The starting design is a nanobody (VHH) directed at a STAS domain-containing protein from an unclassified Nocardia.

Target sequence: MQQRSHGANVVLAVEGEVDMSSAPVLNSALEQALRAHPPVLVVDMSKVEFFGSAGMSVLIAASDAQPNTLRVVPSYAVRRPIEVAALDQLLALFDTVEAALAAGGTPPIG

Starting nanobody, numbered sequentially along the chain: EVQLVESGGGLVQAGGSLRLSCVASGIPRSSDVLAWYRQPPGNERDWVATIVMGLTPTADSVKGRFTVSRDNAKNTLYLQMNSLEPEDTATYYCWDLETHIWGQGTLVTVSS

This is the structural model for those sequences.
């Protein structure tokens, strides 16, 4: 996982698999990034190849802890389960990092 | 073998209540994310409610009337349905995010 700043905003890039063994690493990275209270935290998951319920729980907990801060750029492996669980109303999804950074105060869907 | 089995459906008059159950079996432990869907006769499946991290996002059409809960010791997801309306008539399905498995459904019929 790689974190970078974009002005006052933060981008966290995630790759590979987010499963029960790696979800704690994602959770720690999100908690660390959120401690600075960035106006926007983009989680770029566009290269994530597997995403299970442990990873979903981590994203939901982070979004709930700091509302309107987390923005997610999903791969298909991430987007599909979010949509089936109808959690796209709790998670703000974007097609690209650029779109996620450019959006104003767009609320989560639903 | 992973299976989800819904039960508790039946015929009820408008204004009545039912509690649906979804029992998961064949999973070493309960999934962290479970959802209820419903399919009205002749229509597509519609999302009803999800449970994740103790949060229970719920569709606006049933908010305040339906409550989702779970009993992890029994690997069971519940849907408490109150103030039922004829529009709630549907087959109700549960879904598990980890396995992507749907149950076979339980029919709820609400008569006026």
């Amino acid at each position: 996982m790689q974190q970078r700043s974009h002005g006052a905003n933060v981008v966290l890039a995630v790759e590979g698999e987010v499963d029960m063994s790696s979800a704690p690493v994602l959770n720690s990275a999100l908690e660390q990034a959120l401690r600075a209270h960035p106006p926007v935290l983009v989680v770029d998951m566009s290269k994530v190849e597997f995403f299970g319920s442990a990873g979903m729980s981590v994203l939901i907990a982070a979004s709930d802890a700091q509302p309107n801060t987390l923005r997610v750029v999903p791969s298909y492996a991430v987007r599909r389960p979010i949509e089936v669980a109808a959690l796209d109303q709790l998670l703000a999804l974007f097609d690209t990092v650029e779109a996620a950074l450019a959006a104003g105060g767009t609320p989560p869907i639903g | 073998e992973v299976q989800l089995v819904e039960s508790g459906g039946g015929l009820v008059q408008a204004g009545g209540s039912l509690r649906l159950s979804c029992v998961a079996s064949g999973i070493p432990r309960s999934s962290d994310v479970l959802a209820w869907y419903r399919q009205p006769p002749g229509n597509e499946r519609d999302w009803v409610a999800t449970i994740v991290m103790g949060l229970t996002p719920t569709a606006d059409s049933v908010k305040g009337r339906f409550t989702v809960s779970r009993d992890n010791a029994k690997n069971t997801l519940y849907l408490q349905m109150n103030s039922l309306e004829p529009e709630d008539t549907a087959t109700y399905y549960c879904w598990d995010l980890e396995t992507h498995i749907w149950g076979q459904g339980t029919l709820v019929t609400v008569s006026s």

All structures are computed, and every effect on binding comes from a calculated interface score rather than an experiment.

The binder sits on a mostly helical surface. Its CDR1 residues D32 and V33 meet target S53, while CDR2 reaches across target S57, I60, D64, L87 and L90. In CDR3, W95 rests on target V84 and A85, L97 covers the surface between target G52 and P81, and E98 hydrogen-bonds to target S53. Binder Y37 and T50 bond to the backbone of target V84 and A85, respectively.

## Mutant 1: R29->L

Binder R29, in CDR1, only grazes target M20. Substituting leucine is predicted to diminish binding. L29 finds no stable partner, and binder Y37 stops packing on target V84. So peripheral a residue may act through loop shape, but the contacts do not settle this.

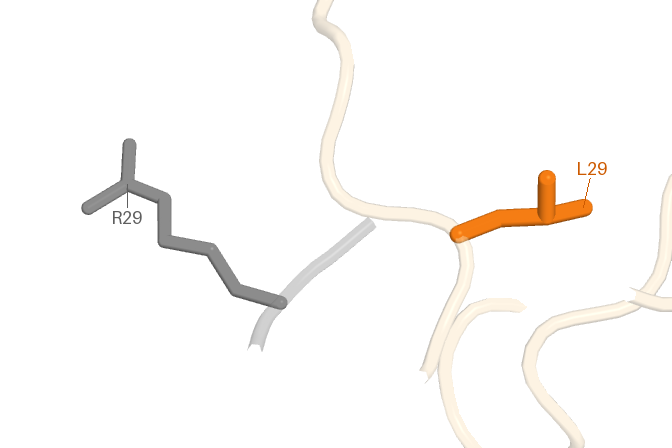
R29->L, with the old binder overlaid on the new pose, the old side chain gray and the new orange; target residues, blue in other close-ups, are too distant to draw. These views use one predicted model apiece and draw its polar contacts as dashes; only those that persist from model to model count as bonds in the text.

## Mutant 2: W95->Y

Binder W95 lies against target V84 and A85. With tyrosine here, the mutant ranks far worse and cannot be placed reliably on the target. The smaller, more polar ring probably covers this nonpolar patch less well than the indole.

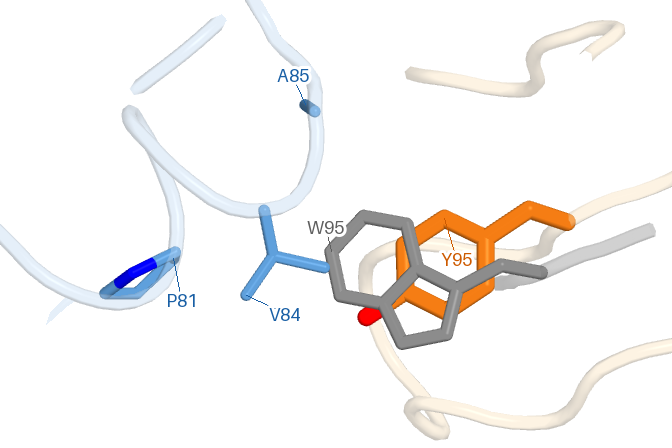
W95->Y beside target P81, V84 and A85.

## Mutant 3: L97->D

Binder L97 contacts target G52, S53, M56 and P81. Aspartate is predicted to impair binding severely, and no dependable complex emerges. Burying a carboxylate on this largely nonpolar surface would likely strip away its water with little compensation.

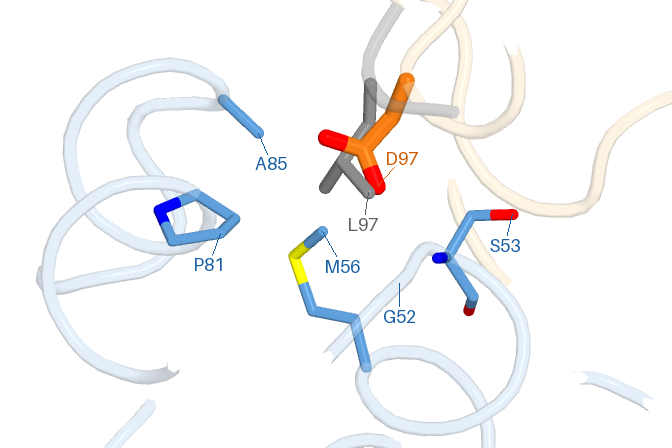
L97->D with target G52, S53, M56, P81 and A85.

## Mutant 4: R29->F and L55->T

Binder R29 brushes target M20, and L55, in CDR2, rests on target D64. The double mutant is inferior by the score. F29 makes no lasting contact, and T55 lies on target I60. Binder D32 gains hydrogen bonds to target S53 and S57, but binder Y37 and L97 lose their packing on target V84 and M56, respectively. Those losses may outweigh the gains, though neither substitution can be blamed alone.

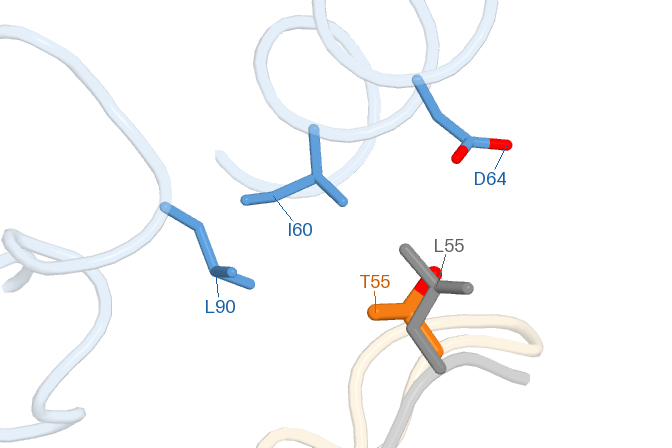
L55->T near target I60, D64 and L90.

## Mutant 5: E98->D

Binder E98 hydrogen-bonds to both the backbone and side chain of target S53. Shortening it to aspartate is predicted to boost binding, and this mutant becomes the running best. D98 keeps those bonds and also packs against the serine, which gains a bond to the backbone of binder D32. The shorter acid probably holds the same chemistry closer and with less flexibility.

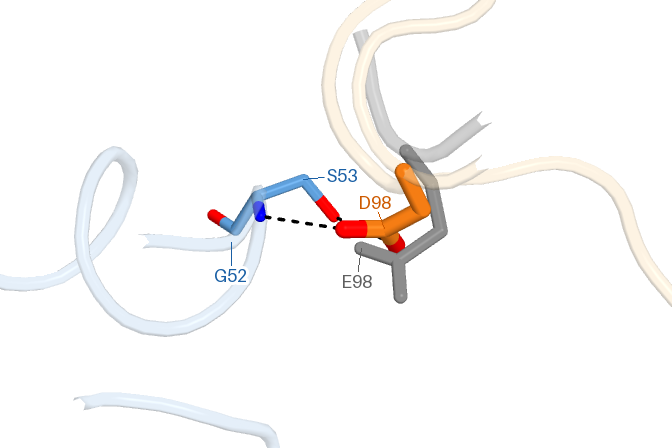
E98->D next to target G52 and S53.

## Mutant 6: L55->V and L97->G

In the running best, binder L55 only skims target I60 and L90, while L97 covers target G52, S53, M56 and P81. The pair ranks about level with the running best and is not kept. V55 grazes target L90. G97 gives up the leucine's packing but forms a backbone-to-backbone hydrogen bond with target S53, and binder H100 bonds to the backbone of target F51. A closer approach of CDR3 may offset the missing side chain.

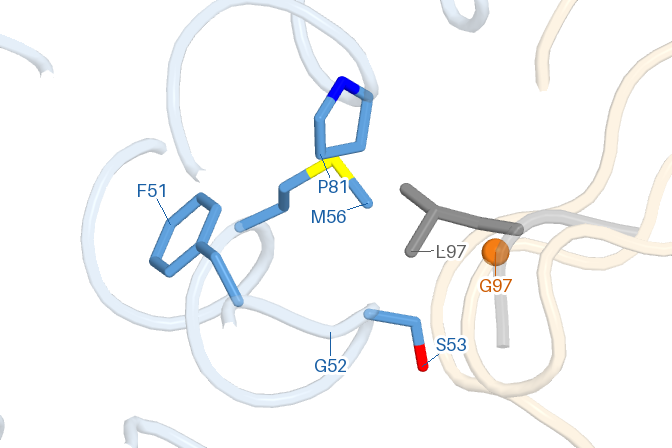
L97->G with target F51, G52, S53, M56 and P81.

## Mutant 7: R29->Y and L97->H

Binder R29 now rests on target M20, and L97 still spans target G52 to P81. Together the substitutions are predicted to diminish binding sharply, leaving the binder's placement uncertain. A rigid, polar imidazole may suit the surface around target M56 poorly, but its effect cannot be separated from the tyrosine's.

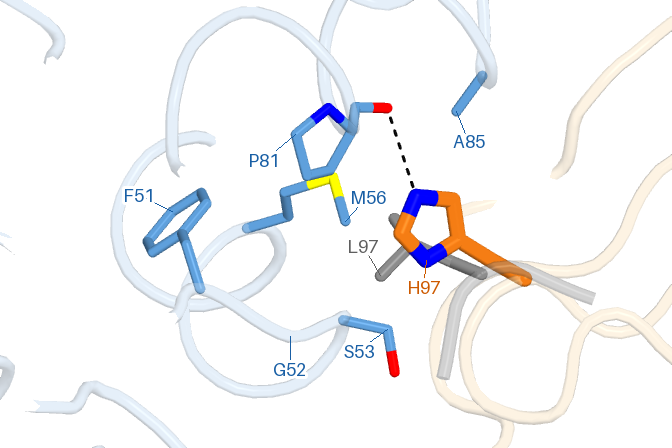
L97->H among target F51, G52, S53, M56, P81 and A85.

## Mutant 8: D98->V

Binder D98 hydrogen-bonds to target S53 and packs against it. The valine mutant is far inferior by the score and yields no trustworthy pose. Its side chain cannot accept hydrogen bonds, so a polar anchor is presumably lost.

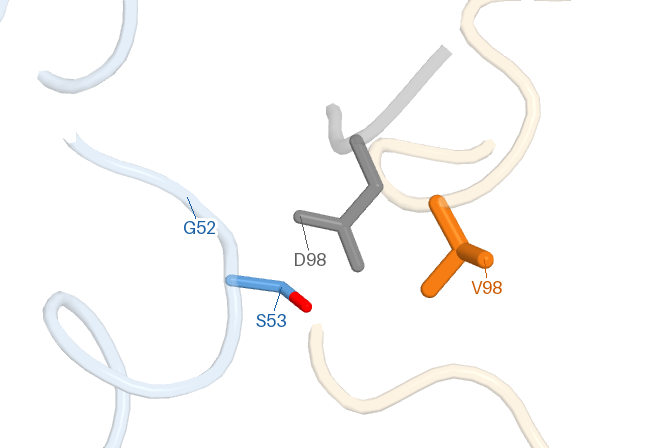
D98->V beside target G52 and S53.

## Mutant 9: D98->K

Lysine replaces the same binder aspartate, the partner of target S53. This mutant ranks much worse, again without a reliable placement. Lysine is long, positive and a hydrogen-bond donor, so the site appears to need an acceptor rather than just a polar residue.

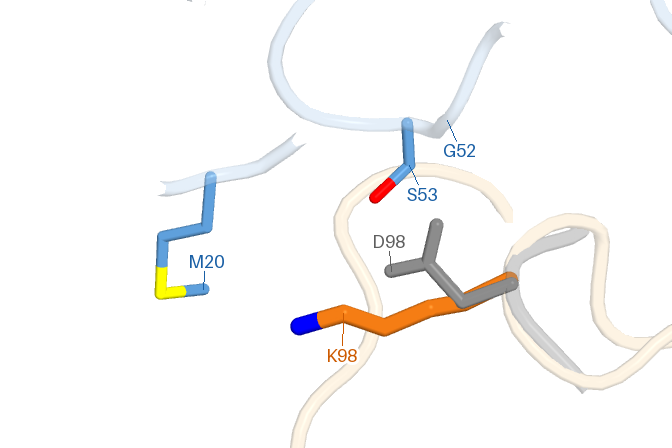
D98->K, overlaid on the earlier design's pose, with target M20, G52 and S53.

## Mutant 10: V33->I

Binder V33, in CDR1, sits on target S53 and M56. Isoleucine is predicted to impair binding. It touches the same residues, but the backbone bond from binder D32 to target S53 disappears, as does the packing of binder T50 on target A85. The extra methyl group may push a snug interface apart.

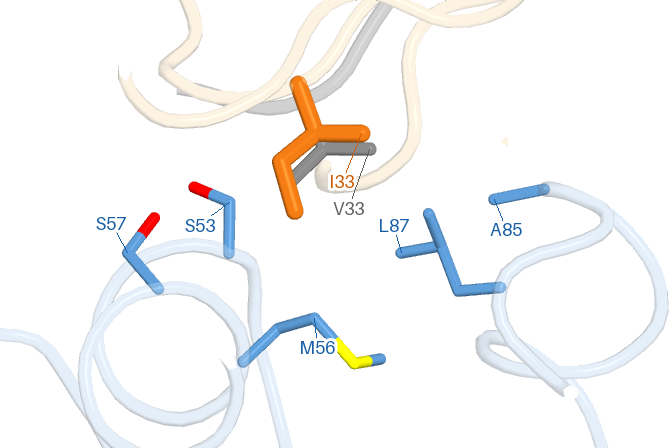
V33->I with target S53, M56, S57, A85 and L87.

## Mutant 11: L97->I

Binder L97, lying over target G52, S53, M56 and P81, is exchanged for its isomer. The result ranks worse. I97 retains the other contacts but misses target G52, suggesting that branching next to the backbone fits poorly even when size and hydrophobicity are unchanged.

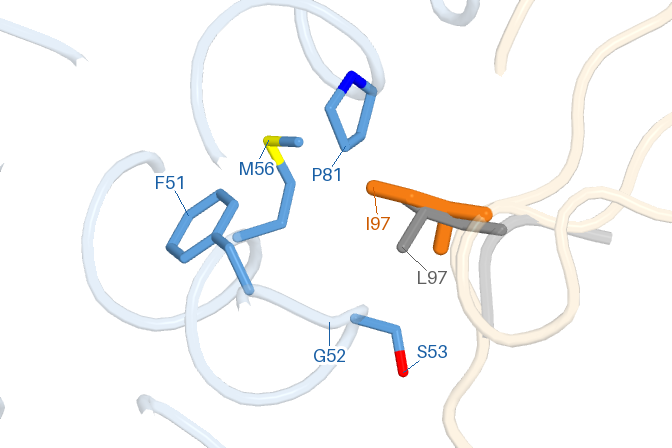
L97->I near target F51, G52, S53, M56 and P81.

## Mutant 12: R29->I and L55->H

Binder R29 lies on target M20, and L55 makes only glancing contact with target I60 and L90. The combination is predicted to improve binding, and both substitutions enter the running best. I29 has no steady partner, whereas H55 packs on target I60 and L90 and hydrogen-bonds to target D64. The backbone bond to target S53 passes from binder D32 to V33. Histidine plausibly suits this mixed nonpolar and acidic surface, although no mutant isolates its contribution.

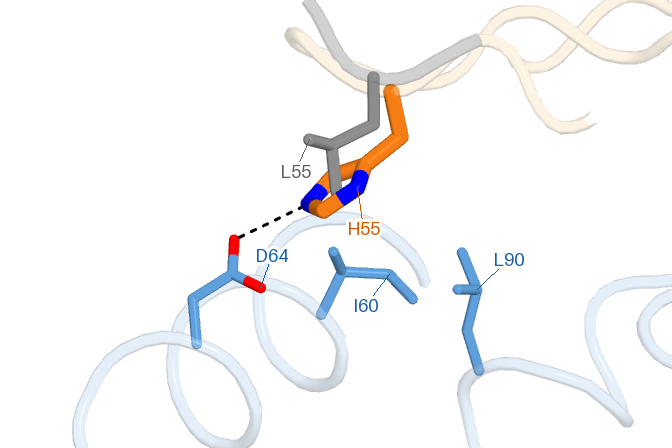
L55->H with target I60, D64 and L90.

## Mutant 13: L97->P

Binder L97 now packs on target G52 and P81. Proline is inferior by the score. P97 touches target M56 instead, and binder T50 loses contact with target L87. The ring probably restricts the CDR3 backbone while lacking leucine's reach.

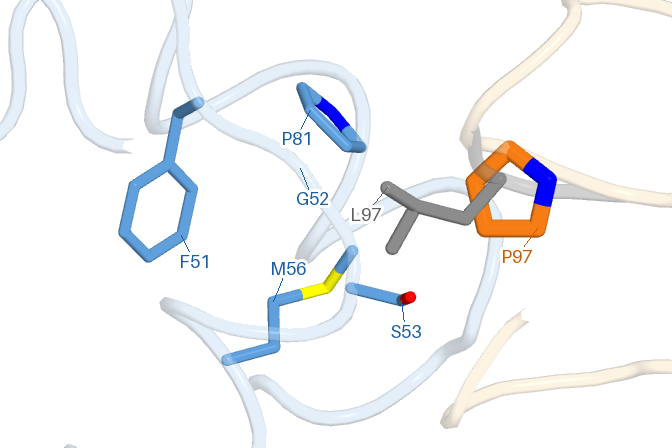
L97->P beside target F51, G52, S53, M56 and P81.

## Mutant 14: L97->M

Methionine takes the place of binder L97 against target G52 and P81. The substitution is predicted to boost binding and is carried forward. M97 keeps these contacts and adds target M56. A flexible, unbranched, nonpolar chain likely follows this surface better than leucine, isoleucine or proline.

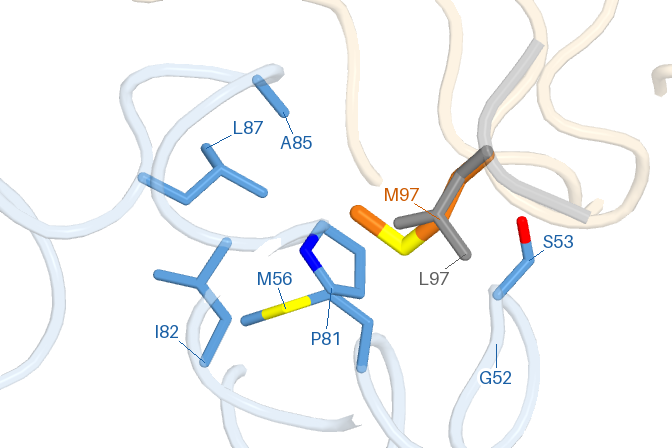
L97->M with target G52, S53, M56, P81, I82, A85 and L87.

## Mutant 15: S30->A and M53->R

Binder S30, in CDR1, has no regular target contact, while M53, in CDR2, lies on target S57 and I60. The double mutant ranks far worse. A30 also has no partner. R53 keeps the methionine's contacts, hydrogen-bonds to target S57 and reaches target A61. However, binder V33 loses its backbone bond to target S53, and binder Y37 its packing on target V84. These changes may contribute, but hardly explain so large a drop.

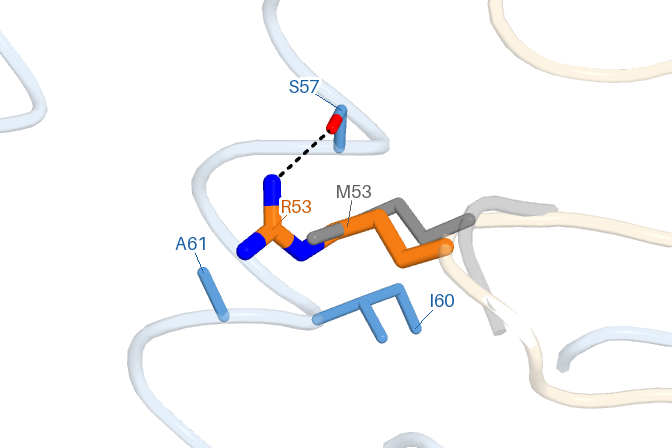
M53->R near target S57, I60 and A61.

## Mutant 16: P57->L

Binder P57, in CDR2, lightly touches target L87, Q89 and L90. Leucine is predicted to diminish binding. L57 packs on target L90, and binder D32 replaces V33 in the backbone bond to target S53. The contacts show no clear cause, though proline's rigidity may help shape CDR2.

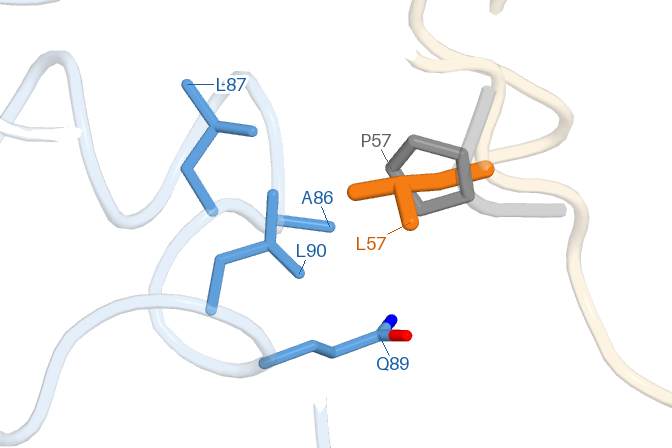
P57->L with target A86, L87, Q89 and L90.

## Mutant 17: M53->R

Binder M53, resting on target S57 and I60, now changes alone. The mutant ranks worse than the running best. R53 again bonds to target S57 and packs on target S57, I60 and A61, but placing a charge beside I60 may cost more than these contacts return. The drop is smaller than in mutant 15, suggesting that S30->A added to that loss indirectly.

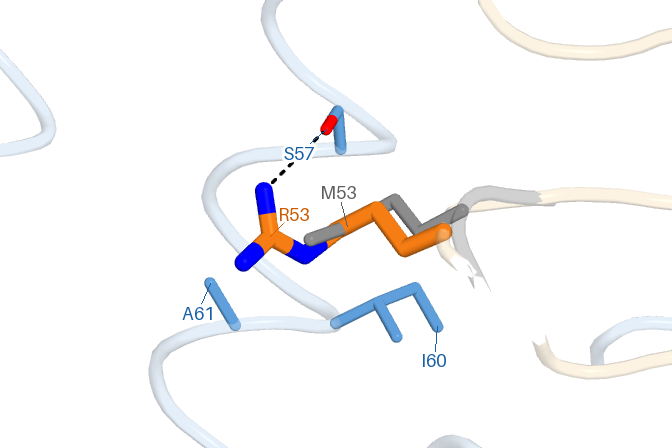
M53->R as a single substitution, beside target S57, I60 and A61.

## Mutant 18: H100->D

Binder H100, in CDR3, just reaches target P81. Aspartate is predicted to leave binding essentially unchanged and is not retained. D100 forms a salt bridge with target R80, but at this edge of the interface, competition from water may cancel the benefit.

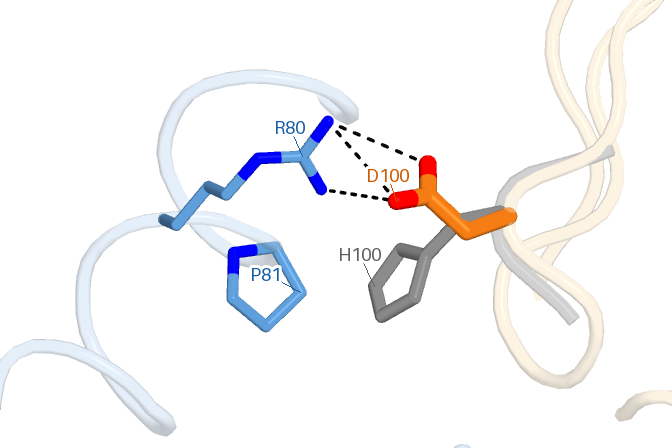
H100->D with target R80 and P81.

## The final design

The overall best is mutant 14, carrying R29->I, L55->H, L97->M and E98->D. It ranks far better than the starting design, and its interface is predicted with confidence.

Final sequence: EVQLVESGGGLVQAGGSLRLSCVASGIPISSDVLAWYRQPPGNERDWVATIVMGHTPTADSVKGRFTVSRDNAKNTLYLQMNSLEPEDTATYYCWDMDTHIWGQGTLVTVSS

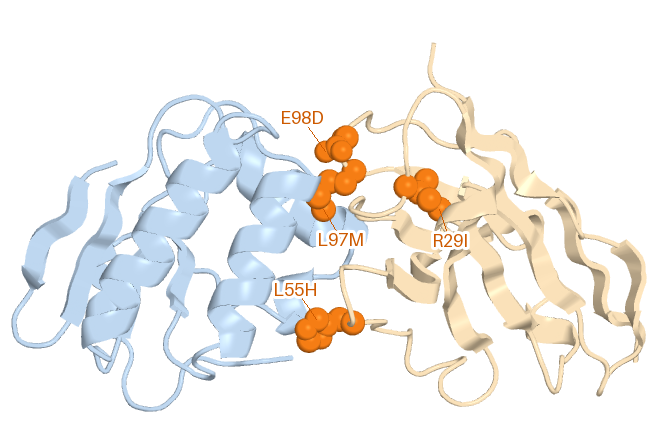
The final complex, with the target pale blue, the binder pale orange and the side chains that differ from the start as orange spheres.

## What the target wants

The predictions favor a short acid at binder position 98, hydrogen-bonded to target S53, next to a nonpolar core. In that core, tryptophan at binder 95 covers target P81, V84 and A85, flexible methionine at 97 spans target G52, M56 and P81, and valine at 33 fits against target S53 and M56. Binder Y37 and T50 bond to the target backbone throughout the move from starting to final design, although neither was varied.

In CDR2, the predictions favor methionine at binder 53, over target S57 and I60, and proline at 57. Histidine at 55 offers target D64 a hydrogen bond, with the caveat that it arrived together with I29.

The choices to avoid in the binder are valine or lysine at 98, tyrosine at 95, aspartate, isoleucine or proline at 97, extra bulk at 33 and arginine at 53. Added contacts, even a salt bridge at the rim, do not by themselves improve predicted binding.